User: A phenylalanine stands out in a mostly helical site on my target, a carboxymuconolactone decarboxylase family protein from Mucilaginibacter.

Target sequence: MKTTFEIKKREEVSVADQAVYNSATNQLGFVPNMYGVIANSEFALSRYVKAEFGKSSLTTKEQEVINIVVSGVNACRYCTAFHYNYLQKLGLGSDQLAEIRKGSALFNPKLDALVKFTKNIVEKRGHIDGELVDNLIDAGYSKGAVIDTILLINLRGVTNYMHAALGEFEIDFPLAPDLI

Starting minibinder, 69 residues: DDDDFDDDDDDAISLFWDAFFAFLDIIEENDLSDEEKERLLEYFDDFFARFEGFGNLEEVLEFLEEFFR

How should I read comparisons between binder variants?

Model: All structures and outcomes here are computed, with no experiment behind them. Each variant makes replacements in the incumbent, the best binder so far, and is compared with it.

User: Would you expect F5L to loosen the binder's hold?

Model: No, the predicted hold is about the same, so the start remains the incumbent. Position 5 lies in a binder loop, but neither design docks reliably enough to compare contacts.

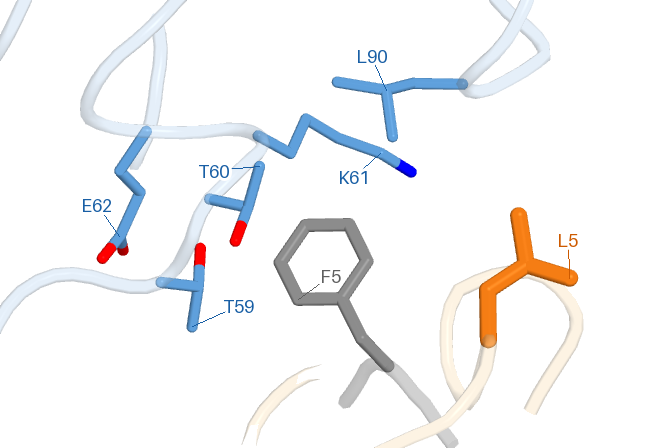
F5L near target T60, K61 and L90, with the old side chain gray, the new one orange and target residues blue. In every panel, a dashed line is a polar contact in that particular model; the discussion ignores those that don't recur across predictions.

User: How does F5L/F20L/F48Y affect predicted affinity?

Model: Predicted affinity increases, making this the incumbent. A defined pose emerges: L20, in the binder's first helix, rests against target A19 and V20, small hydrophobic residues that suit leucine. Y48, in the second helix, lies against target S23 and N26 and hydrogen-bonds to S23. Binder L5 makes no consistent contact, which points toward the other replacements without separating them.

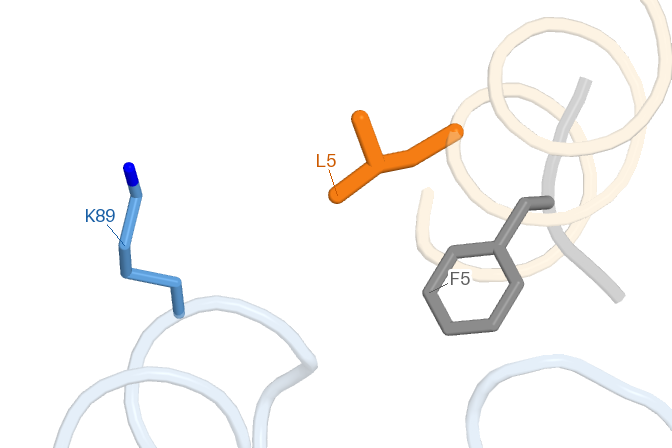
F5L near target K89, with the old binder superimposed on the new pose.

User: Does W17N retain, exceed or fall short of the incumbent's modelled binding?

Model: It is predicted to retain it, and the incumbent stays. Both residues touch target F53 from the first helix, suggesting that the large indole is dispensable.

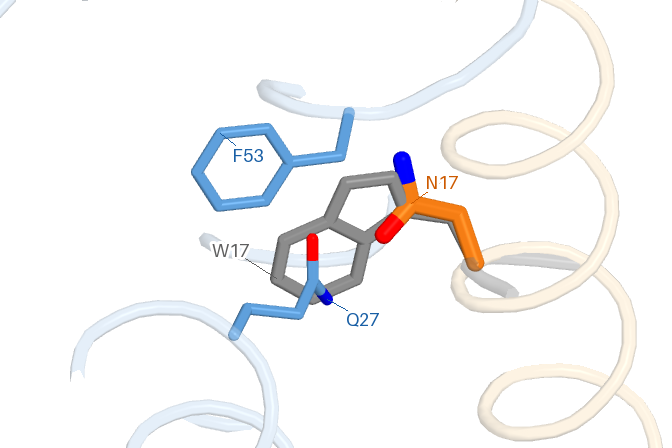
W17N beside target Q27 and F53.

User: What likely happens to binding with L24R/L41R?

Model: It likely drops sharply, so neither replacement is kept. Binder L24 normally meets target A16, S46 and K50, while L41, on the second helix, covers target V15, Q18 and A19. The variant has no reliable pose, perhaps because long, charged side chains fit poorly where leucines lay against small nonpolar ones.

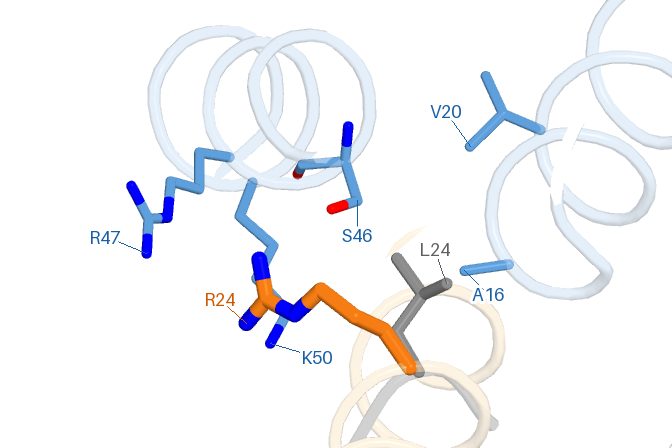
L24R superimposed on the earlier pose, near target A16, S46 and K50.

User: Would F21Y be expected to raise or lower binding?

Model: Lower it, most likely, so F21 stays. Its ring extends from the first helix onto target V49, K50, F53 and G54, whereas docking is uncertain with tyrosine. The added hydroxyl may crowd this patch or be costly to bury.

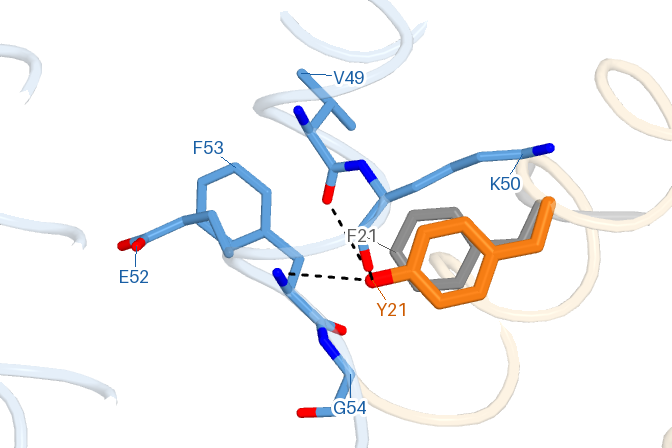
F21Y beside target V49, K50, F53 and G54.

User: Would you expect F23N/D45N to loosen the hold?

Model: Yes, the modelled hold loosens greatly, and the pair is dropped. In the incumbent, F23 covers target V15 and A19, and D45 hydrogen-bonds to target N22. The variant cannot be placed with confidence. Losing hydrophobic cover is a plausible cause, though the altered hydrogen-bond partner could also matter.

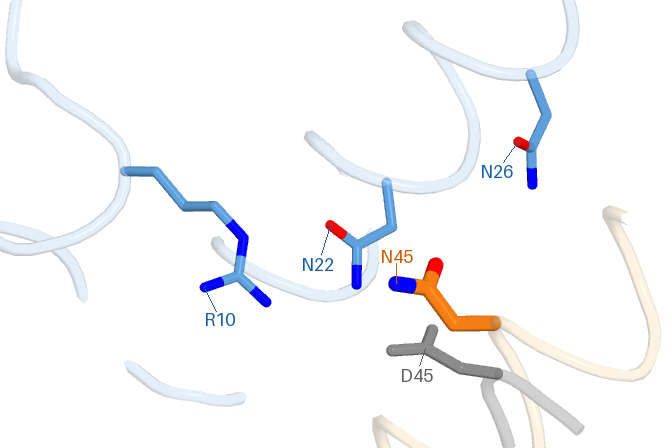
D45N near target R10, N22 and N26.

User: Evaluate the predicted effect of W17N/A19G on affinity.

Model: No discernible effect is predicted, so the incumbent stands. Where W17 rested on target F53, N17 only grazes target Q27 and F53, and binder F16 loses contact with target S23 and N26. Binder position 19 has no lasting contact as either alanine or glycine.

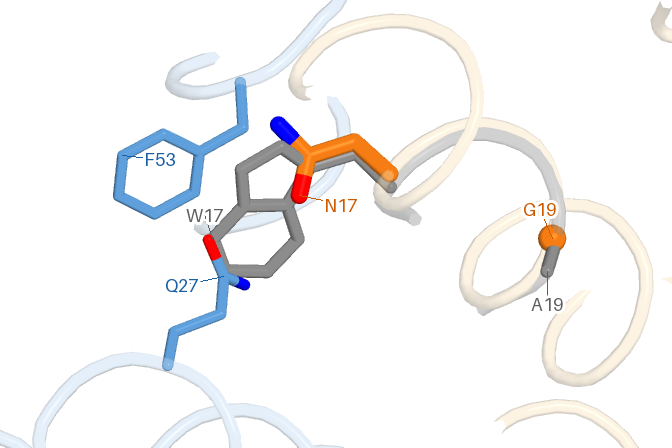
W17N/A19G with target Q27 and F53.

User: Does D6W/L41T match, beat or trail the incumbent?

Model: It trails in predicted binding and is set aside. Binder D6, in the loop, had no regular partner, while L41 covered target V15, Q18 and A19. With the new pose unresolved, one inference is that threonine is too short and polar for that patch, although the tryptophan may contribute.

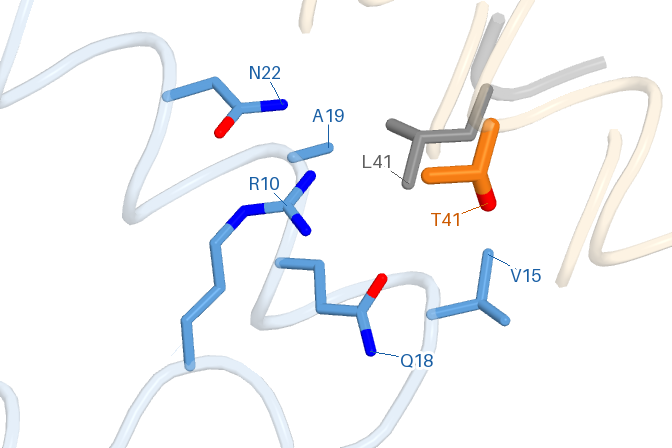
L41T beside target V15, Q18 and A19.

User: What is expected to happen to binding with D6N/F23Y/L41Y?

Model: It likely goes down, leaving the incumbent in place. Binder F23 and L41 converge on target V15 and A19, and no dependable pose survives the replacements. Tyrosines bring hydroxyls to this nonpolar spot, plus bulk at position 41, but no single replacement can be blamed.

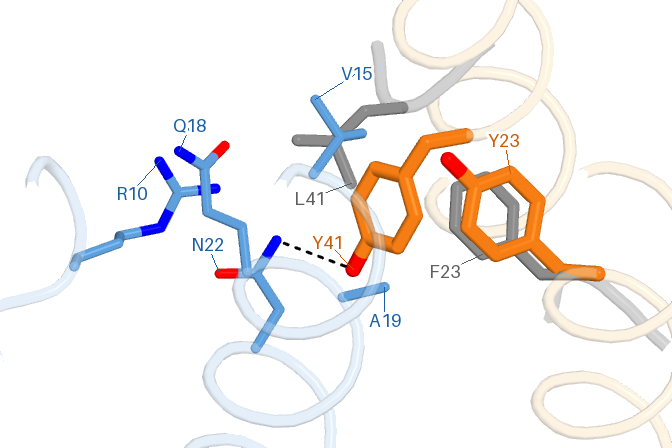
F23Y/L41Y near target V15, Q18 and A19.

User: Should F16M raise or lower predicted binding?

Model: Raise it, most likely by a lot, and this becomes the incumbent. In the first helix, F16 touched target S23, N26 and Q27, of which M16 keeps only Q27. Binder W17 now also reaches target Q27, while Y48 loses its hydrogen bond to target S23. Flexible methionine may fit this polar surface more easily than a rigid ring, but the contacts do not explain so large a gain.

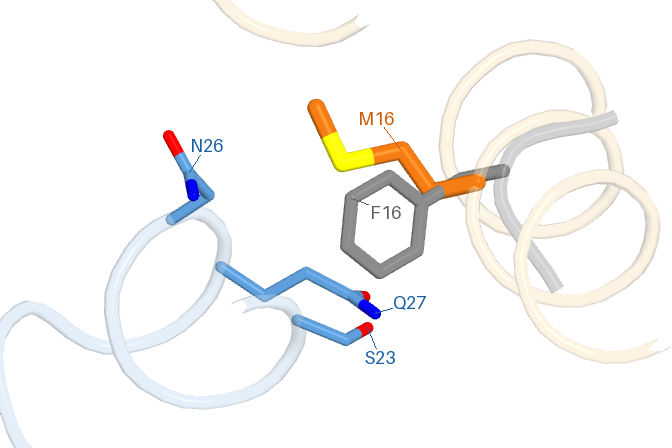
F16M beside target S23, N26 and Q27.

User: Would you expect L24F/Y48R to weaken the grip?

Model: Yes, the predicted grip is far weaker, so both are discarded. Binder L24 sat against target A16 and K50, and Y48 against target S23 and N26, but the variant finds no clear placement. Phenylalanine may overfill the leucine's space, or arginine may poorly replace a flat ring.

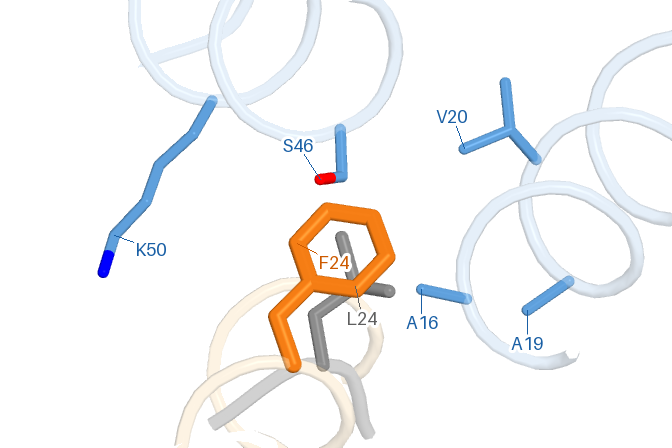
L24F near target A16, S46 and K50.

User: What does F21M do to computed affinity?

Model: Computed affinity decreases steeply, and F21 stays. The ring spanned target V49, K50, F53 and G54, whereas methionine reaches only K50. Hydrophobicity alone seems insufficient here, so shape probably matters.

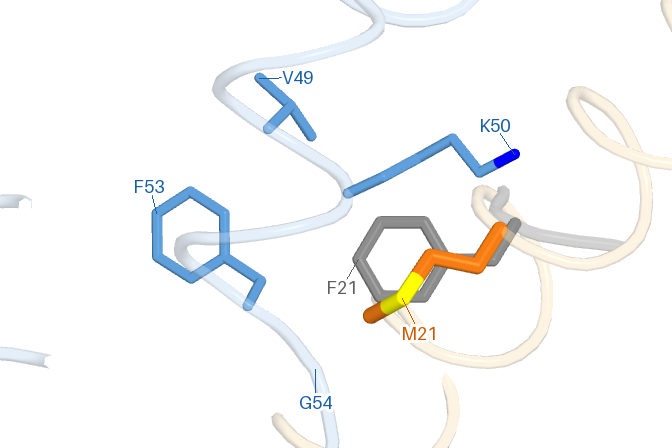
F21M with target V49, K50, F53 and G54.

User: Does D1S/D10Q retain, exceed or fall short of the incumbent's predicted binding?

Model: It exceeds it in the prediction and becomes the incumbent. Binder position 1 has no stable contact either way, and Q10, in the first helix, hydrogen-bonds to target T60 just as D10 did. Binder D4 gains a salt bridge with target K61. Trimming negative charge may help this very acidic stretch settle, though neither replacement is tested alone.

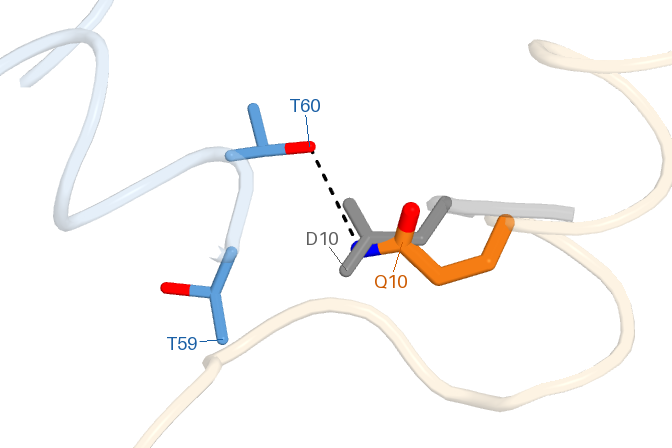
D10Q beside target T59 and T60.

User: Where does modelled binding go with F44V/D46G?

Model: Likely far down, so the pair is not kept. Neither second-helix residue had a persistent target contact. V44 now brushes target A19 and N22, and binder S14 gains a hydrogen bond to target K55, but binder F23 comes off target V15 and A19. The damage may be indirect: F44 could support the binder's fold, and glycine tends to destabilize helices.

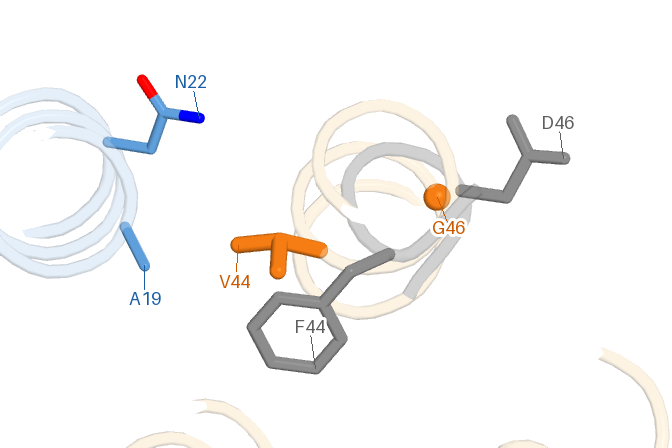
F44V/D46G near target A19 and N22.

User: Would F21Y/L24V/I27M be expected to raise or lower binding?

Model: Most likely lower it substantially, so the incumbent holds. Binder F21 lay on the patch around target F53, L24 met target A16, S46 and K50, and I27 only skimmed target V15. The variant's placement is uncertain. F21Y is unfavorable alone in an earlier incumbent, and the shorter valine may add a packing gap.

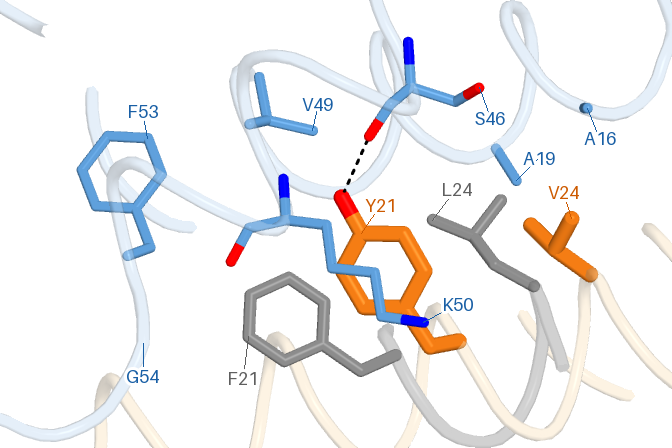
F21Y/L24V near target A16, S46, K50 and F53.

User: Would you expect W17N/F21L to loosen the hold?

Model: No, it tightens the predicted hold, giving a new incumbent. N17 keeps tryptophan's contact with target F53 and turns packing against target Q27 into a hydrogen bond. L21 retains target K50 and F53 but gives up V49 and G54.

The loop also shifts. Binder L5 leaves target T60 and L90 for Y86 and K89, forming a backbone-to-backbone hydrogen bond with K89, while binder D4 loses its salt bridge. W17N alone is neutral in an earlier incumbent and F21L is never isolated, so the gain belongs to the pair.

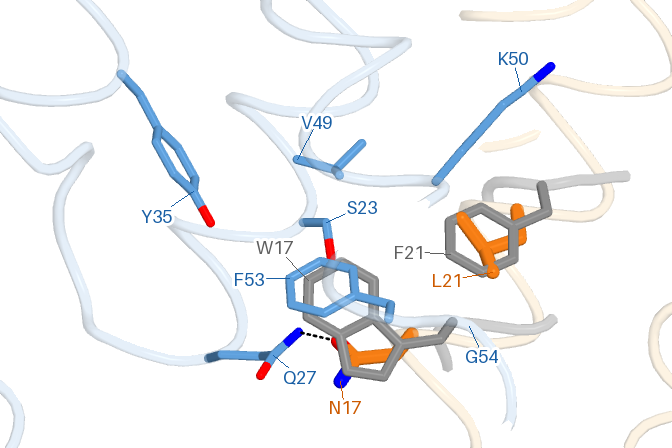
W17N/F21L with target Q27, K50 and F53.

User: Evaluate the effect of D4Y/Y48Q on predicted affinity.

Model: Predicted affinity decreases greatly, and neither is kept. In the binder's loop, Y4 settles against target Q88, K89 and G91, where D4 only grazed Q88 and K89. Binder Q48 hydrogen-bonds to target N26 but lacks tyrosine's packing across N22, S23 and N26. Binder M16 and L20 lose target N26 and S23 respectively, although other contacts appear. Losing the ring may outweigh those additions, but D4Y could share the blame.

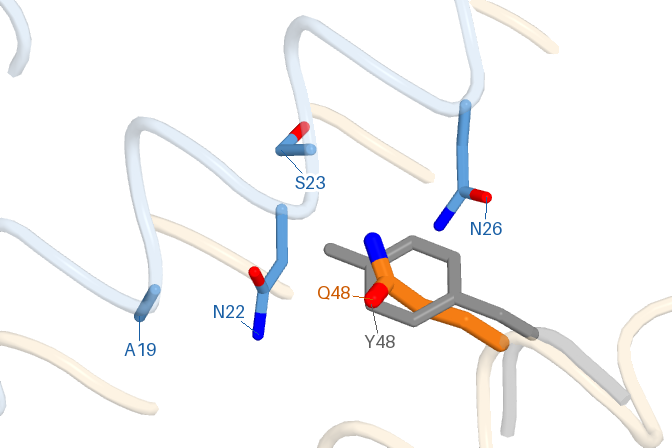
Y48Q beside target N22, S23 and N26.

User: Which design is best overall, and what does this target want?

Model: The best carries D1S/F5L/D10Q/F16M/W17N/F20L/F21L/F48Y. It has a confidently modelled interface and is predicted to bind far better than the start.

Final sequence: SDDDLDDDDQDAISLMNDALLAFLDIIEENDLSDEEKERLLEYFDDFYARFEGFGNLEEVLEFLEEFFR

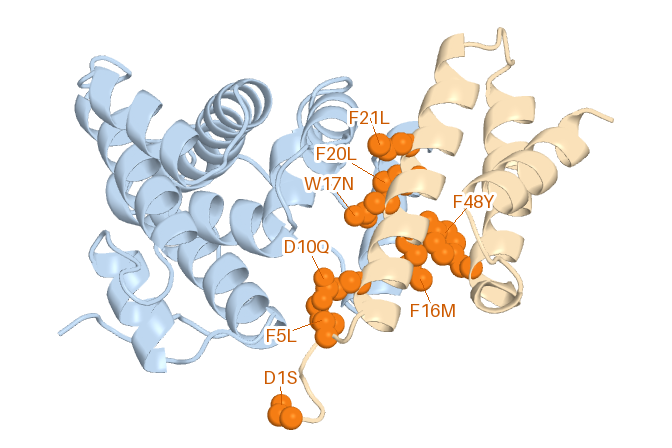
The final complex, with the target pale blue, the binder pale orange and side chains that differ from the start as orange spheres.

The predictions favor a hydrophobic binder face, with L20, F23, L24 and L41 covering target V15, A16, A19 and V20. Beside target F53, binder position 21 accepts phenylalanine, or leucine together with N17. Along target N22, S23, N26 and Q27, they favor flexible M16, hydrogen-bonding N17 and aromatic Y48. At the edges, binder D25 and E28 form salt bridges with target K50, and binder L5 and Q10 reach target Y86, K89 and L90, though the value of these contacts is not isolated.

The predictions disfavor tyrosine or methionine at binder position 21. Less certainly, because the replacements come in groups, they argue against polar or charged residues at 23, 24 and 41, resizing L24, removing the ring at 48, and combining a smaller residue at 44 with glycine at 46.